# Antibody substitutions against a Bacteroidota carboxypeptidase regulatory-like domain-containing protein

Target sequence: MKKLVLLFVTAGILSQACERDLAFETLSITAPALEVQIEGVAQGTEYPKIDGATVEVLNSAGQSLATATTDAKGRVLFTGEQLKEKGVFTVMAQKDALSGEGTTPYLLLNDGVTLFTLTIQ

Starting Fv, numbered sequentially along each chain: VH: QVQLQQSGAELVRPGTSVKMSCKAAGYDFAKRYLGWIKQRPGHGLEWIGDILAALNIINYNEKFKVKATLTADTSSVTAYMQLSSLTSEDSAIYYCTRIQFKSFAYWGQGTLVTVSA VL: DIVMTQSPSSLAMSVGQKVTLSCKSSQSLFDEDSKLNVLAWYQQKPGQSPKMLVYFASARGSGVPDRFIGSGSGTDFTLTISSVQAEDLADYFCQQSFSTPYTFGAGTKLELK

In silico complex, binder last:
């Protein structure tokens, strides 16, 4: 997990308290909040993980917040900073002729990483 | 299935206005950008602008900001474009398009506008 | 405005031949946030609306045959048709959505012998 810490050089106790509060809020915002797993239709007993799929996350109003490509494990991470505000999000994905769209559960963006699996077909 | 059905061809005189429509189906119309493209022989394809109805966000190509007015009606699931102060340079085919992945993924059949004295 | 330059302006090819179309942009189309190049390719057959073939430089659109291959990055992009078919007679346009105003190339006309 990548952490961003803001440090201020100020008077003793106030400096540490301010530093800790800012670091907590910054870490919550920049930390991963949503991990998207893209899978294909089952091949036997396995669901293939789709490498190189295009994934786009939209807010509830339809504005595009972030776009990325899945890795070799078929996964991509989005941070709270990318998603901007808590809520539900639309996840769209495509690889060649395969596509899919789904809605996340309500995300708080500051309480860890939610795994969201989307099947494209 | 995404469908964009545009209004019929227009034959109009210079100095007048025309308003064309694009009726959408098969997707969440209000929450996806709908764009407009001009195609004139010898001048290629030009992006006019786009609209996100849910937030009433309208983006214009500066070249068309005075010429074109984009609106949308979510109750009728229809986008509109009005062209004002028509000249012969406005004679073209105009397409509506649904934008996805920052590209023009789906296209209407086009509306031919002919401006003739 | 980003200028999109396509070459050649036209060409004639036989069925089964490999075709490579060039598109060059006056500025880089690489988006640092997504790590994607915001470049699309469209096919327009006579009397028809354009159809998207490729988006983000190399991602194939839904229902697009795998003989259509987009590649390139930064300012230099290509569309390759690995084995041209009779139905590929069309105009081909590249288009950038990296910055407004979004702009198109002048097109390449593909004719079949």
């Amino acid at each position: 997990m990548k952490k961003l810490v803001l440090l201020f050089v100020t008077a003793g106790i106030l400096s540490q308290a301010c530093e800790r509060d800012l670091a907590f809020e910054t870490l919550s915002i920049t930390a991963p909040a949503l991990e998207v797993q893209i899978e294909g239709v089952a091949q036997g007993t396995e669901y293939p993980k789709i490498d190189g799929a295009t994934v786009e996350v939209l807010n509830s109003a339809g504005q595009s917040l972030a776009t990325a490509t899945t890795d070799a494990k078929g996964r991509v991470l989005f941070t709270g900073e990318q998603l901007k505000e808590k809520g539900v999000f639309t996840v769209m994905a495509q690889k060649d002729a395969l596509s899919g769209e789904g809605t996340t559960p309500y995300l708080l963006l500051n309480d860890g990483v939610t795994l969201f699996t989307l099947t494209i077909q | 299935q995404v469908q964009l059905q545009q209004s019929g061809a227009e034959l109009v005189r210079p100095g007048t206005s025309v308003k064309m429509s694009c009726k959408a189906a098969g997707y969440d119309f209000a929450k996806r950008y709908l764009g407009w493209i001009k195609q004139r022989p010898g001048h290629g394809l030009e992006w006019i602008g786009d609209i996100l109805a849910a937030l009433n966000i309208i983006n214009y190509n500066e070249k068309f900001k005075v010429k074109a007015t984009l609106t949308a009606d979510t109750s009728s699931v229809t986008a509109y474009m009005q062209l004002s102060s028509l000249t012969s340079e406005d004679s073209a085919i105009y397409y509506c398009t649904r934008i996805q992945f920052k590209s023009f993924a789906y296209w209407g059949q086009g509306t031919l506008v002919t401006v003739s004295a | 405005d980003i200028v999109m330059t396509q070459s050649p302006s036209s060409l004639a090819m036989s069925v089964g031949q490999k075709v490579t179309l060039s598109c060059k942009s006056s500025q880089s189309l690489f988006d640092e946030d997504s790590k994607l190049n915001v470049l699309a390719w469209y096919q327009q057959k006579p009397g028809q609306s354009p159809k998207m073939l490729v988006y983000f430089a190399s991602a194939r659109g839904s229902g697009v045959p795998d003989r259509f291959i987009g590649s390139g990055s930064g300012t230099d992009f290509t569309l390759t048709i690995s084995s041209v078919q009779a139905e590929d007679l069309a105009d081909y346009f590249c288009q950038q959505s990296f910055s407004t105003p979004y702009t198109f190339g002048a097109g390449t006309k593909l004719e079949l012998k």

All structures here were computer models, and the binding effects were predicted by evaluating their interfaces, not measured.

## Trial 1: VL Phe56Ser

VL Phe56, in CDR-L2, rested against target Thr54 and Thr67. Replacing it with serine was predicted to be strongly deleterious, so the starting design remained the baseline. The variant could not be placed reliably on the target. A small hydroxyl side chain probably could not cover the two threonines as the ring had.

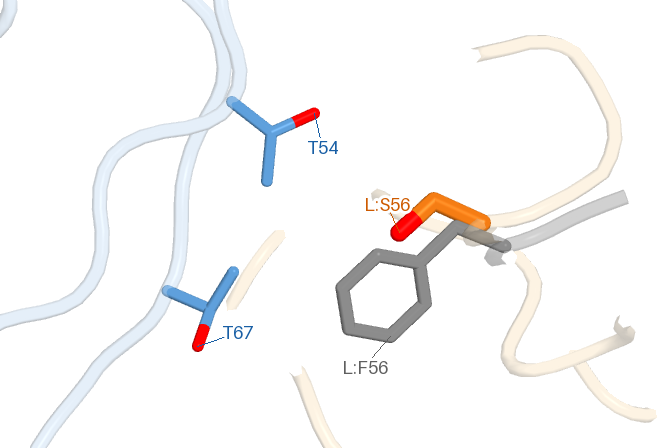
VL Phe56Ser beside target Thr54 and Thr67, with the old side chain gray, the new one orange and target residues blue. Dashes in these pictures mark polar contacts in a single prediction; the description keeps to bonds found in a majority of the models.

## Trial 2: VH Tyr33Thr

VH Tyr33, in CDR-H1, had no consistent contact with the target. The threonine variant ranked far better and became the baseline. Thr33 made no stable contact either, but VH Leu52 now packed against target Gln63. The benefit was probably indirect, with removal of the bulky ring perhaps letting CDR-H2 settle against the target.

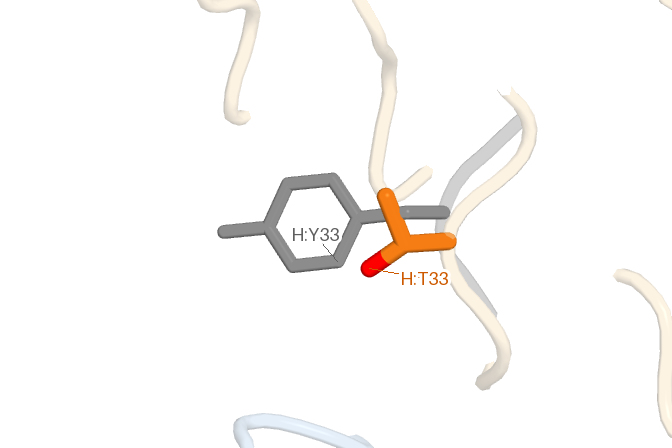
VH Tyr33Thr, with no target residue near enough to draw.

## Trial 3: VH Arg32Thr + VL Tyr55Phe

VH Arg32, in CDR-H1, lay against target Leu58 and Met92 and formed a salt bridge with Glu101. The framework residue VL Tyr55 packed against target Thr54 and Gln94. Together, the substitutions were predicted to destabilize the complex greatly, and they were dropped.

Phe55 kept both of the tyrosine's partners, whereas Thr32 had no lasting contact. Losing arginine's reach and charge was the likelier cause, although the pairing left a role for the tyrosine hydroxyl open.

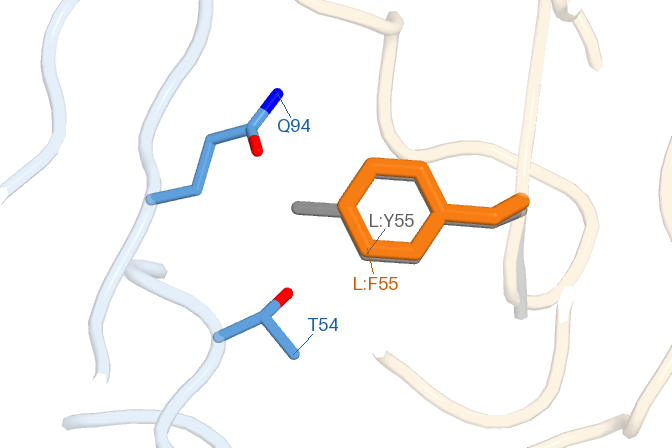
VL Tyr55Phe with target Thr54 and Gln94.

## Trial 4: VH Ala54Leu

VH Ala54, in CDR-H2, only grazed target Ala61. With leucine there, the antibody was expected to be a much weaker binder, and alanine stayed. No convincing bound arrangement emerged. The larger side chain may have crowded the target loop around Ala61 or distorted CDR-H2 itself.

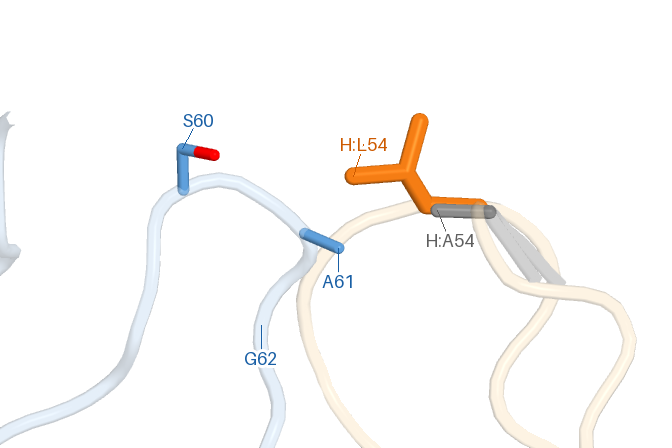
VH Ala54Leu overlaid on the baseline pose, with target Ser60, Ala61 and Gly62.

## Trial 5: VL Leu36Ile

VL Leu36, in CDR-L1, brushed target Thr67, Ala68 and Thr69. Its isomer isoleucine ranked worse and was not kept. Ile36 nevertheless packed against Thr67 and Ala68, and VL Arg60 gained a backbone hydrogen bond to target Gln94. These contacts did not explain the decline, though branching nearer the backbone may have suited the loop poorly.

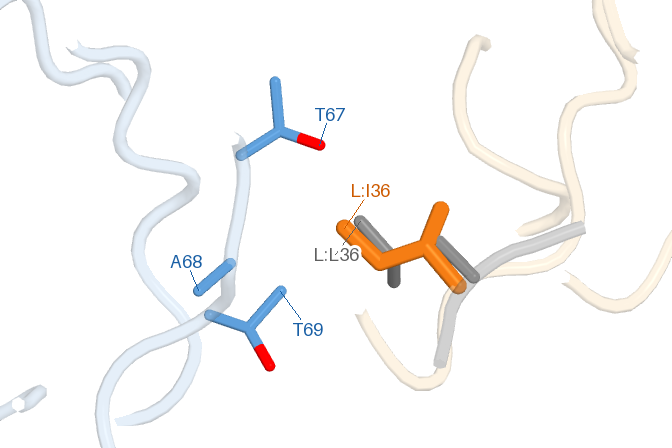
VL Leu36Ile with target Thr67, Ala68 and Thr69.

## Trial 6: VL Gly61Lys

VL Gly61, in CDR-L2, made only glancing contact with target Gln94 and Asp96. Lysine was predicted to be deleterious, leaving the baseline unchanged.

Lys61 stayed just as peripheral and formed no salt bridge with Asp96. VL Arg60 gained a backbone hydrogen bond to target Gln94, while VL Ser62 packed against target Ala97 and hydrogen-bonded to its backbone. Any cost lay outside these gains, possibly in the loss of glycine's backbone freedom.

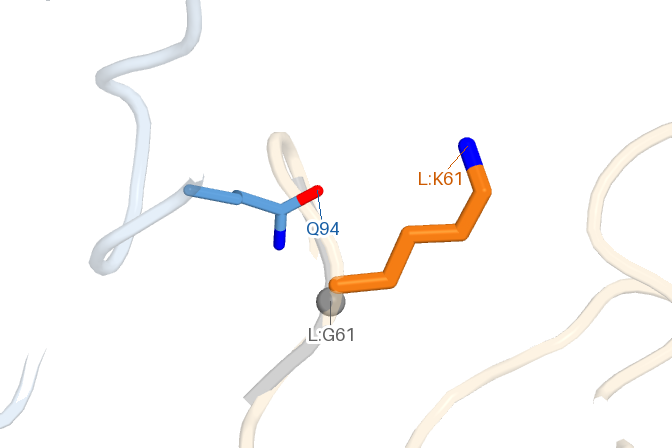
VL Gly61Lys near target Gln94.

## Trial 7: VH Leu52Ile

VH Leu52, in CDR-H2, sat against target Gly62 and Gln63. The isoleucine variant was expected to be a stronger binder and took over as the baseline.

Ile52 packed only against Gln63. VH Lys31 also lost its packing on target Ala61, and VH Leu55 lost its packing on Gln63, so added contact could not account for the gain. The β-branched side chain may have supported the local backbone better.

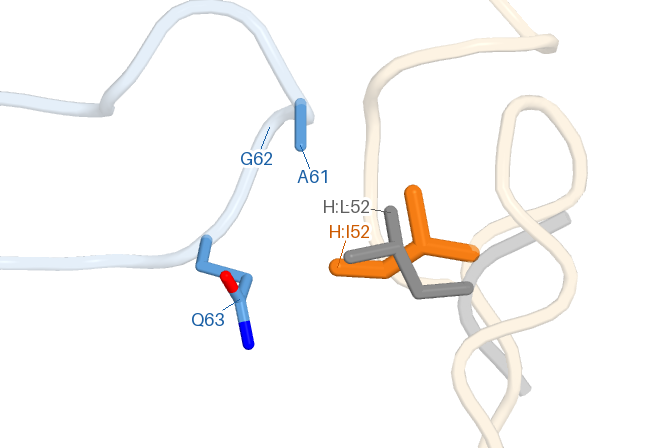
VH Leu52Ile with target Ala61, Gly62 and Gln63.

## Trial 8: VH Arg32Thr + Thr33Leu

VH Arg32 contacted target Leu58 and paired with Glu101, while neighboring VH Thr33 just reached target Gly62. The double substitution ranked far worse and was discarded. Its position on the target was uncertain. Removing the salt bridge and restoring bulk at position 33 could each have hurt, in line with trials 3 and 2, but their effects could not be separated.

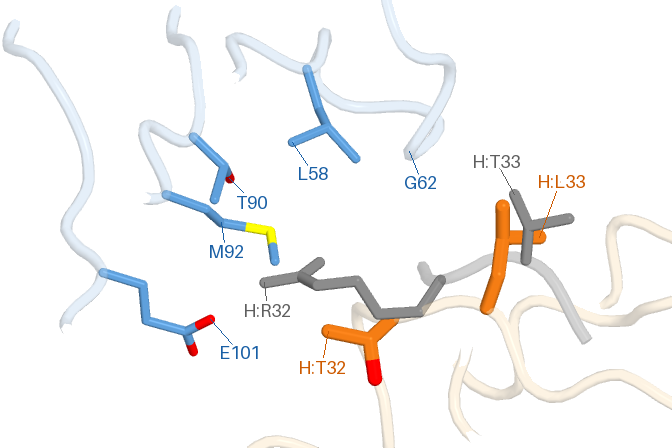
VH Arg32Thr + Thr33Leu with target Leu58, Gly62, Thr90, Met92 and Glu101.

## Trial 9: VH Phe101Asn

VH Phe101, in CDR-H3, lay across two target strands, covering Thr54, Val55 and Glu56 on one and Met92, Ala93 and Gln94 on the other. It also made a backbone hydrogen bond to Glu56. Asparagine was predicted to destabilize the complex severely, so phenylalanine stayed. The model found no dependable binding mode, probably because a short polar amide could not replace the ring's broad nonpolar face.

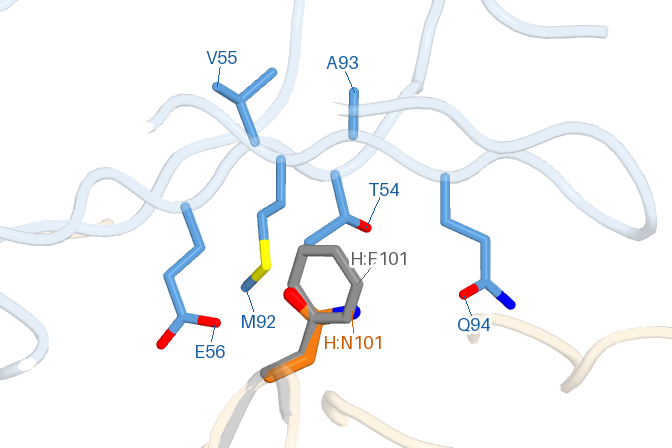
VH Phe101Asn overlaid on the baseline pose, with target Thr54, Val55, Glu56, Met92, Ala93 and Gln94.

## Trial 10: VL Tyr55Thr + Ser62Phe

VL Tyr55 rested on target Thr54 and Gln94, and VL Ser62, in CDR-L2, lightly touched target Gln94, Asp96 and Ala97. The combination was predicted to be highly deleterious and was set aside.

Thr55 only skimmed Gln94, Phe62 packed against Ala97, and VL Ser34 lost its packing on target Thr67. A new ring at the edge may have been a poor trade for the one over Thr54, though either substitution could have contributed.

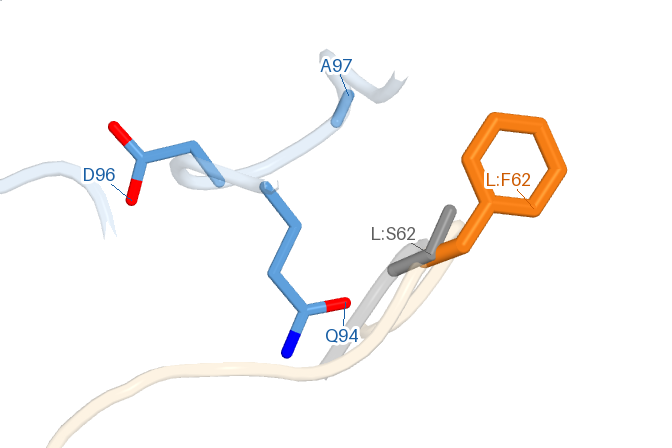
VL Ser62Phe with target Gln94, Asp96 and Ala97.

## Trial 11: VH Lys31Leu + Phe101Trp

VH Lys31, in CDR-H1, loosely bordered target Leu58, Ser60, Ala61 and Gly62, while VH Phe101 spanned the Thr54 and Met92 strands. This variant was expected to be a far weaker binder, and neither substitution was retained. It yielded no trustworthy pose. Tryptophan may have been too large for the site, but exchanging a charged edge residue for a hydrophobic one could also have been responsible.

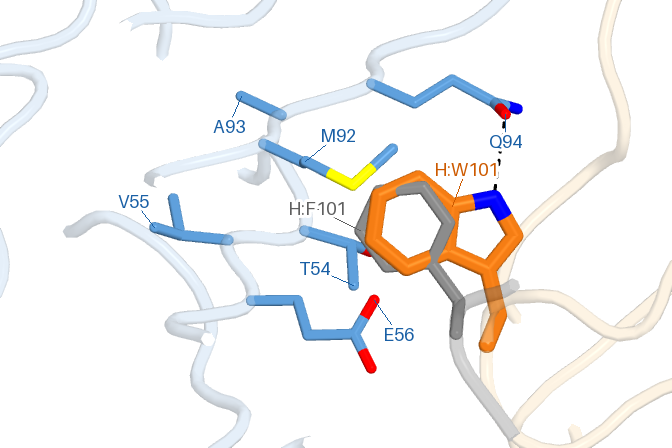
VH Phe101Trp with target Thr54, Val55, Glu56, Met92, Ala93 and Gln94.

## Trial 12: VH Phe101Gln

Here the VH Phe101 ring, packed between target Glu56, Met92 and their neighbors, gave way to an amide longer than asparagine. The variant ranked far below the baseline, which was kept. Again the bound position was unresolved. Extra length brought no rescue, suggesting that the patch favored a flat hydrophobic group.

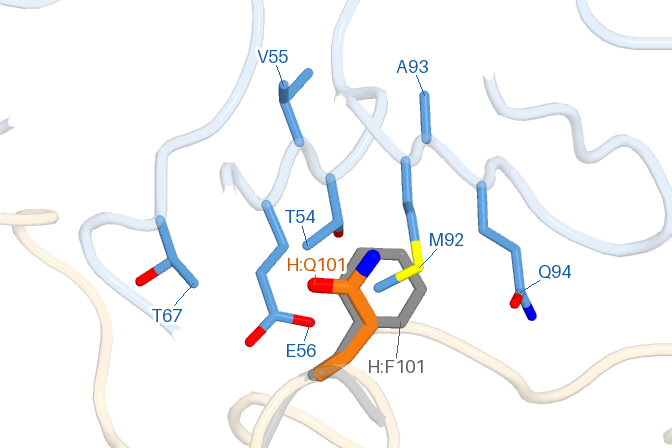
VH Phe101Gln overlaid on the baseline pose, with target Thr54, Val55, Glu56, Thr67, Met92, Ala93 and Gln94.

## Trial 13: VH Ser103Asn

VH Ser103, in CDR-H3, had no persistent target contact. Asparagine was predicted to be strongly destabilizing to the complex and was rejected. No reliable pose was obtained, and there was no lost serine contact to explain why. The larger side chain may have disturbed the loop that presented VH Phe101.

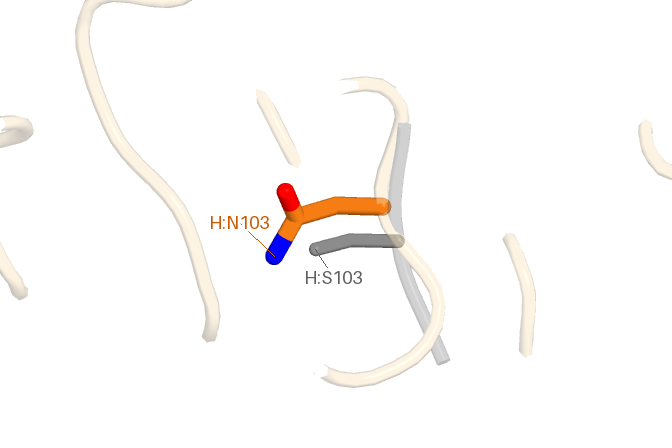
VH Ser103Asn, with no target residue within drawing range.

## Trial 14: VL Ser34Asn + Arg60Tyr

VL Ser34, in CDR-L1, packed against target Thr67, and VL Arg60, in CDR-L2, formed a salt bridge with target Asp96. The pair ranked much worse and was not carried forward. The variant could not be positioned with confidence. Neutral tyrosine could not replace the charge pairing, and asparagine may have fitted poorly against Thr67, but neither was tested alone.

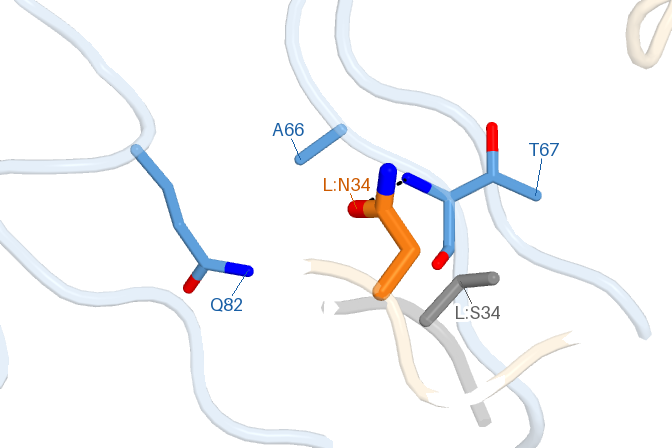
VL Ser34Asn with target Ala66, Thr67 and Gln82.

## Trial 15: VH Asp28Asn + Leu55Glu

VH Asp28, in CDR-H1, made no regular target contact, while VH Leu55, in CDR-H2, leaned on target Ala61. The two substitutions together were predicted to be beneficial and entered the baseline.

Asn28 still had no stable contact, and Glu55 still packed against Ala61, so the contacts did not explain the improvement. Glutamate may have offered its methylenes to the alanine while turning its charge toward solvent, but neither substitution could be credited individually.

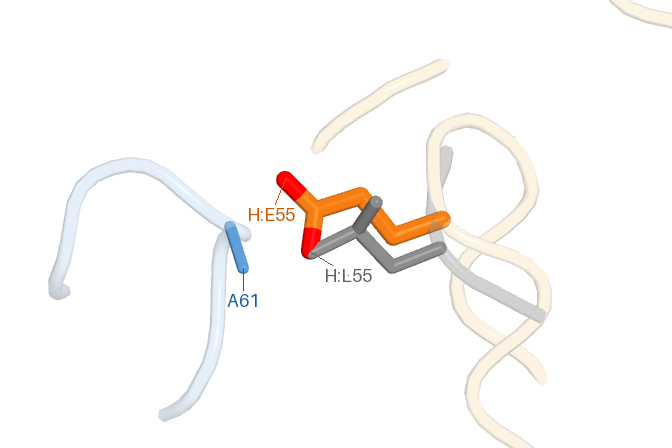
VH Leu55Glu beside target Ala61.

## The final design and what the target wants

The best design carried VH Asp28Asn + Tyr33Thr + Leu52Ile + Leu55Glu, with VL unchanged. It ranked far better than the start and had a confidently modelled interface.

Final sequence: VH: QVQLQQSGAELVRPGTSVKMSCKAAGYNFAKRTLGWIKQRPGHGLEWIGDIIAAENIINYNEKFKVKATLTADTSSVTAYMQLSSLTSEDSAIYYCTRIQFKSFAYWGQGTLVTVSA VL: DIVMTQSPSSLAMSVGQKVTLSCKSSQSLFDEDSKLNVLAWYQQKPGQSPKMLVYFASARGSGVPDRFIGSGSGTDFTLTISSVQAEDLADYFCQQSFSTPYTFGAGTKLELK

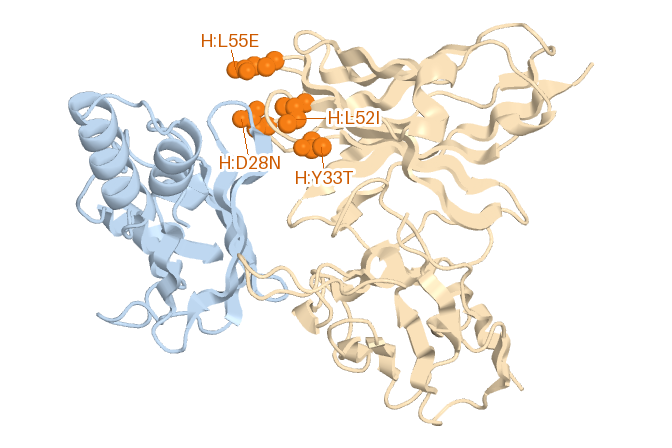
The final complex, with the target pale blue, the antibody pale orange and side chains that differ from the start as orange spheres.

The predictions favored aromatic cover over the target's strands: phenylalanine at VH 101 across Thr54 to Glu56 and Met92 to Gln94, and phenylalanine at VL 56 on Thr54 and Thr67. An aromatic at VL 55 also appeared useful against Thr54, although it was changed only in pairs.

Two salt bridges flanked these rings, from VH Arg32 to target Glu101 and from VL Arg60 to target Asp96. Every variant lacking one ranked far worse, though each carried a second substitution. The final model also had hydrogen bonds from VH Lys31 to the target Ser60 backbone and from VH Gln100 to target Gln94.

Near target Ala61 to Gln63, the predictions preferred threonine over tyrosine at VH 33, isoleucine at VH 52 and a small alanine at VH 54, and they accommodated glutamate at VH 55. They argued against polar replacements for the two phenylalanines, isoleucine at VL 36, and larger side chains at VH 54, VH 103 and VL 61, where little contact with the target did not mean freedom to substitute.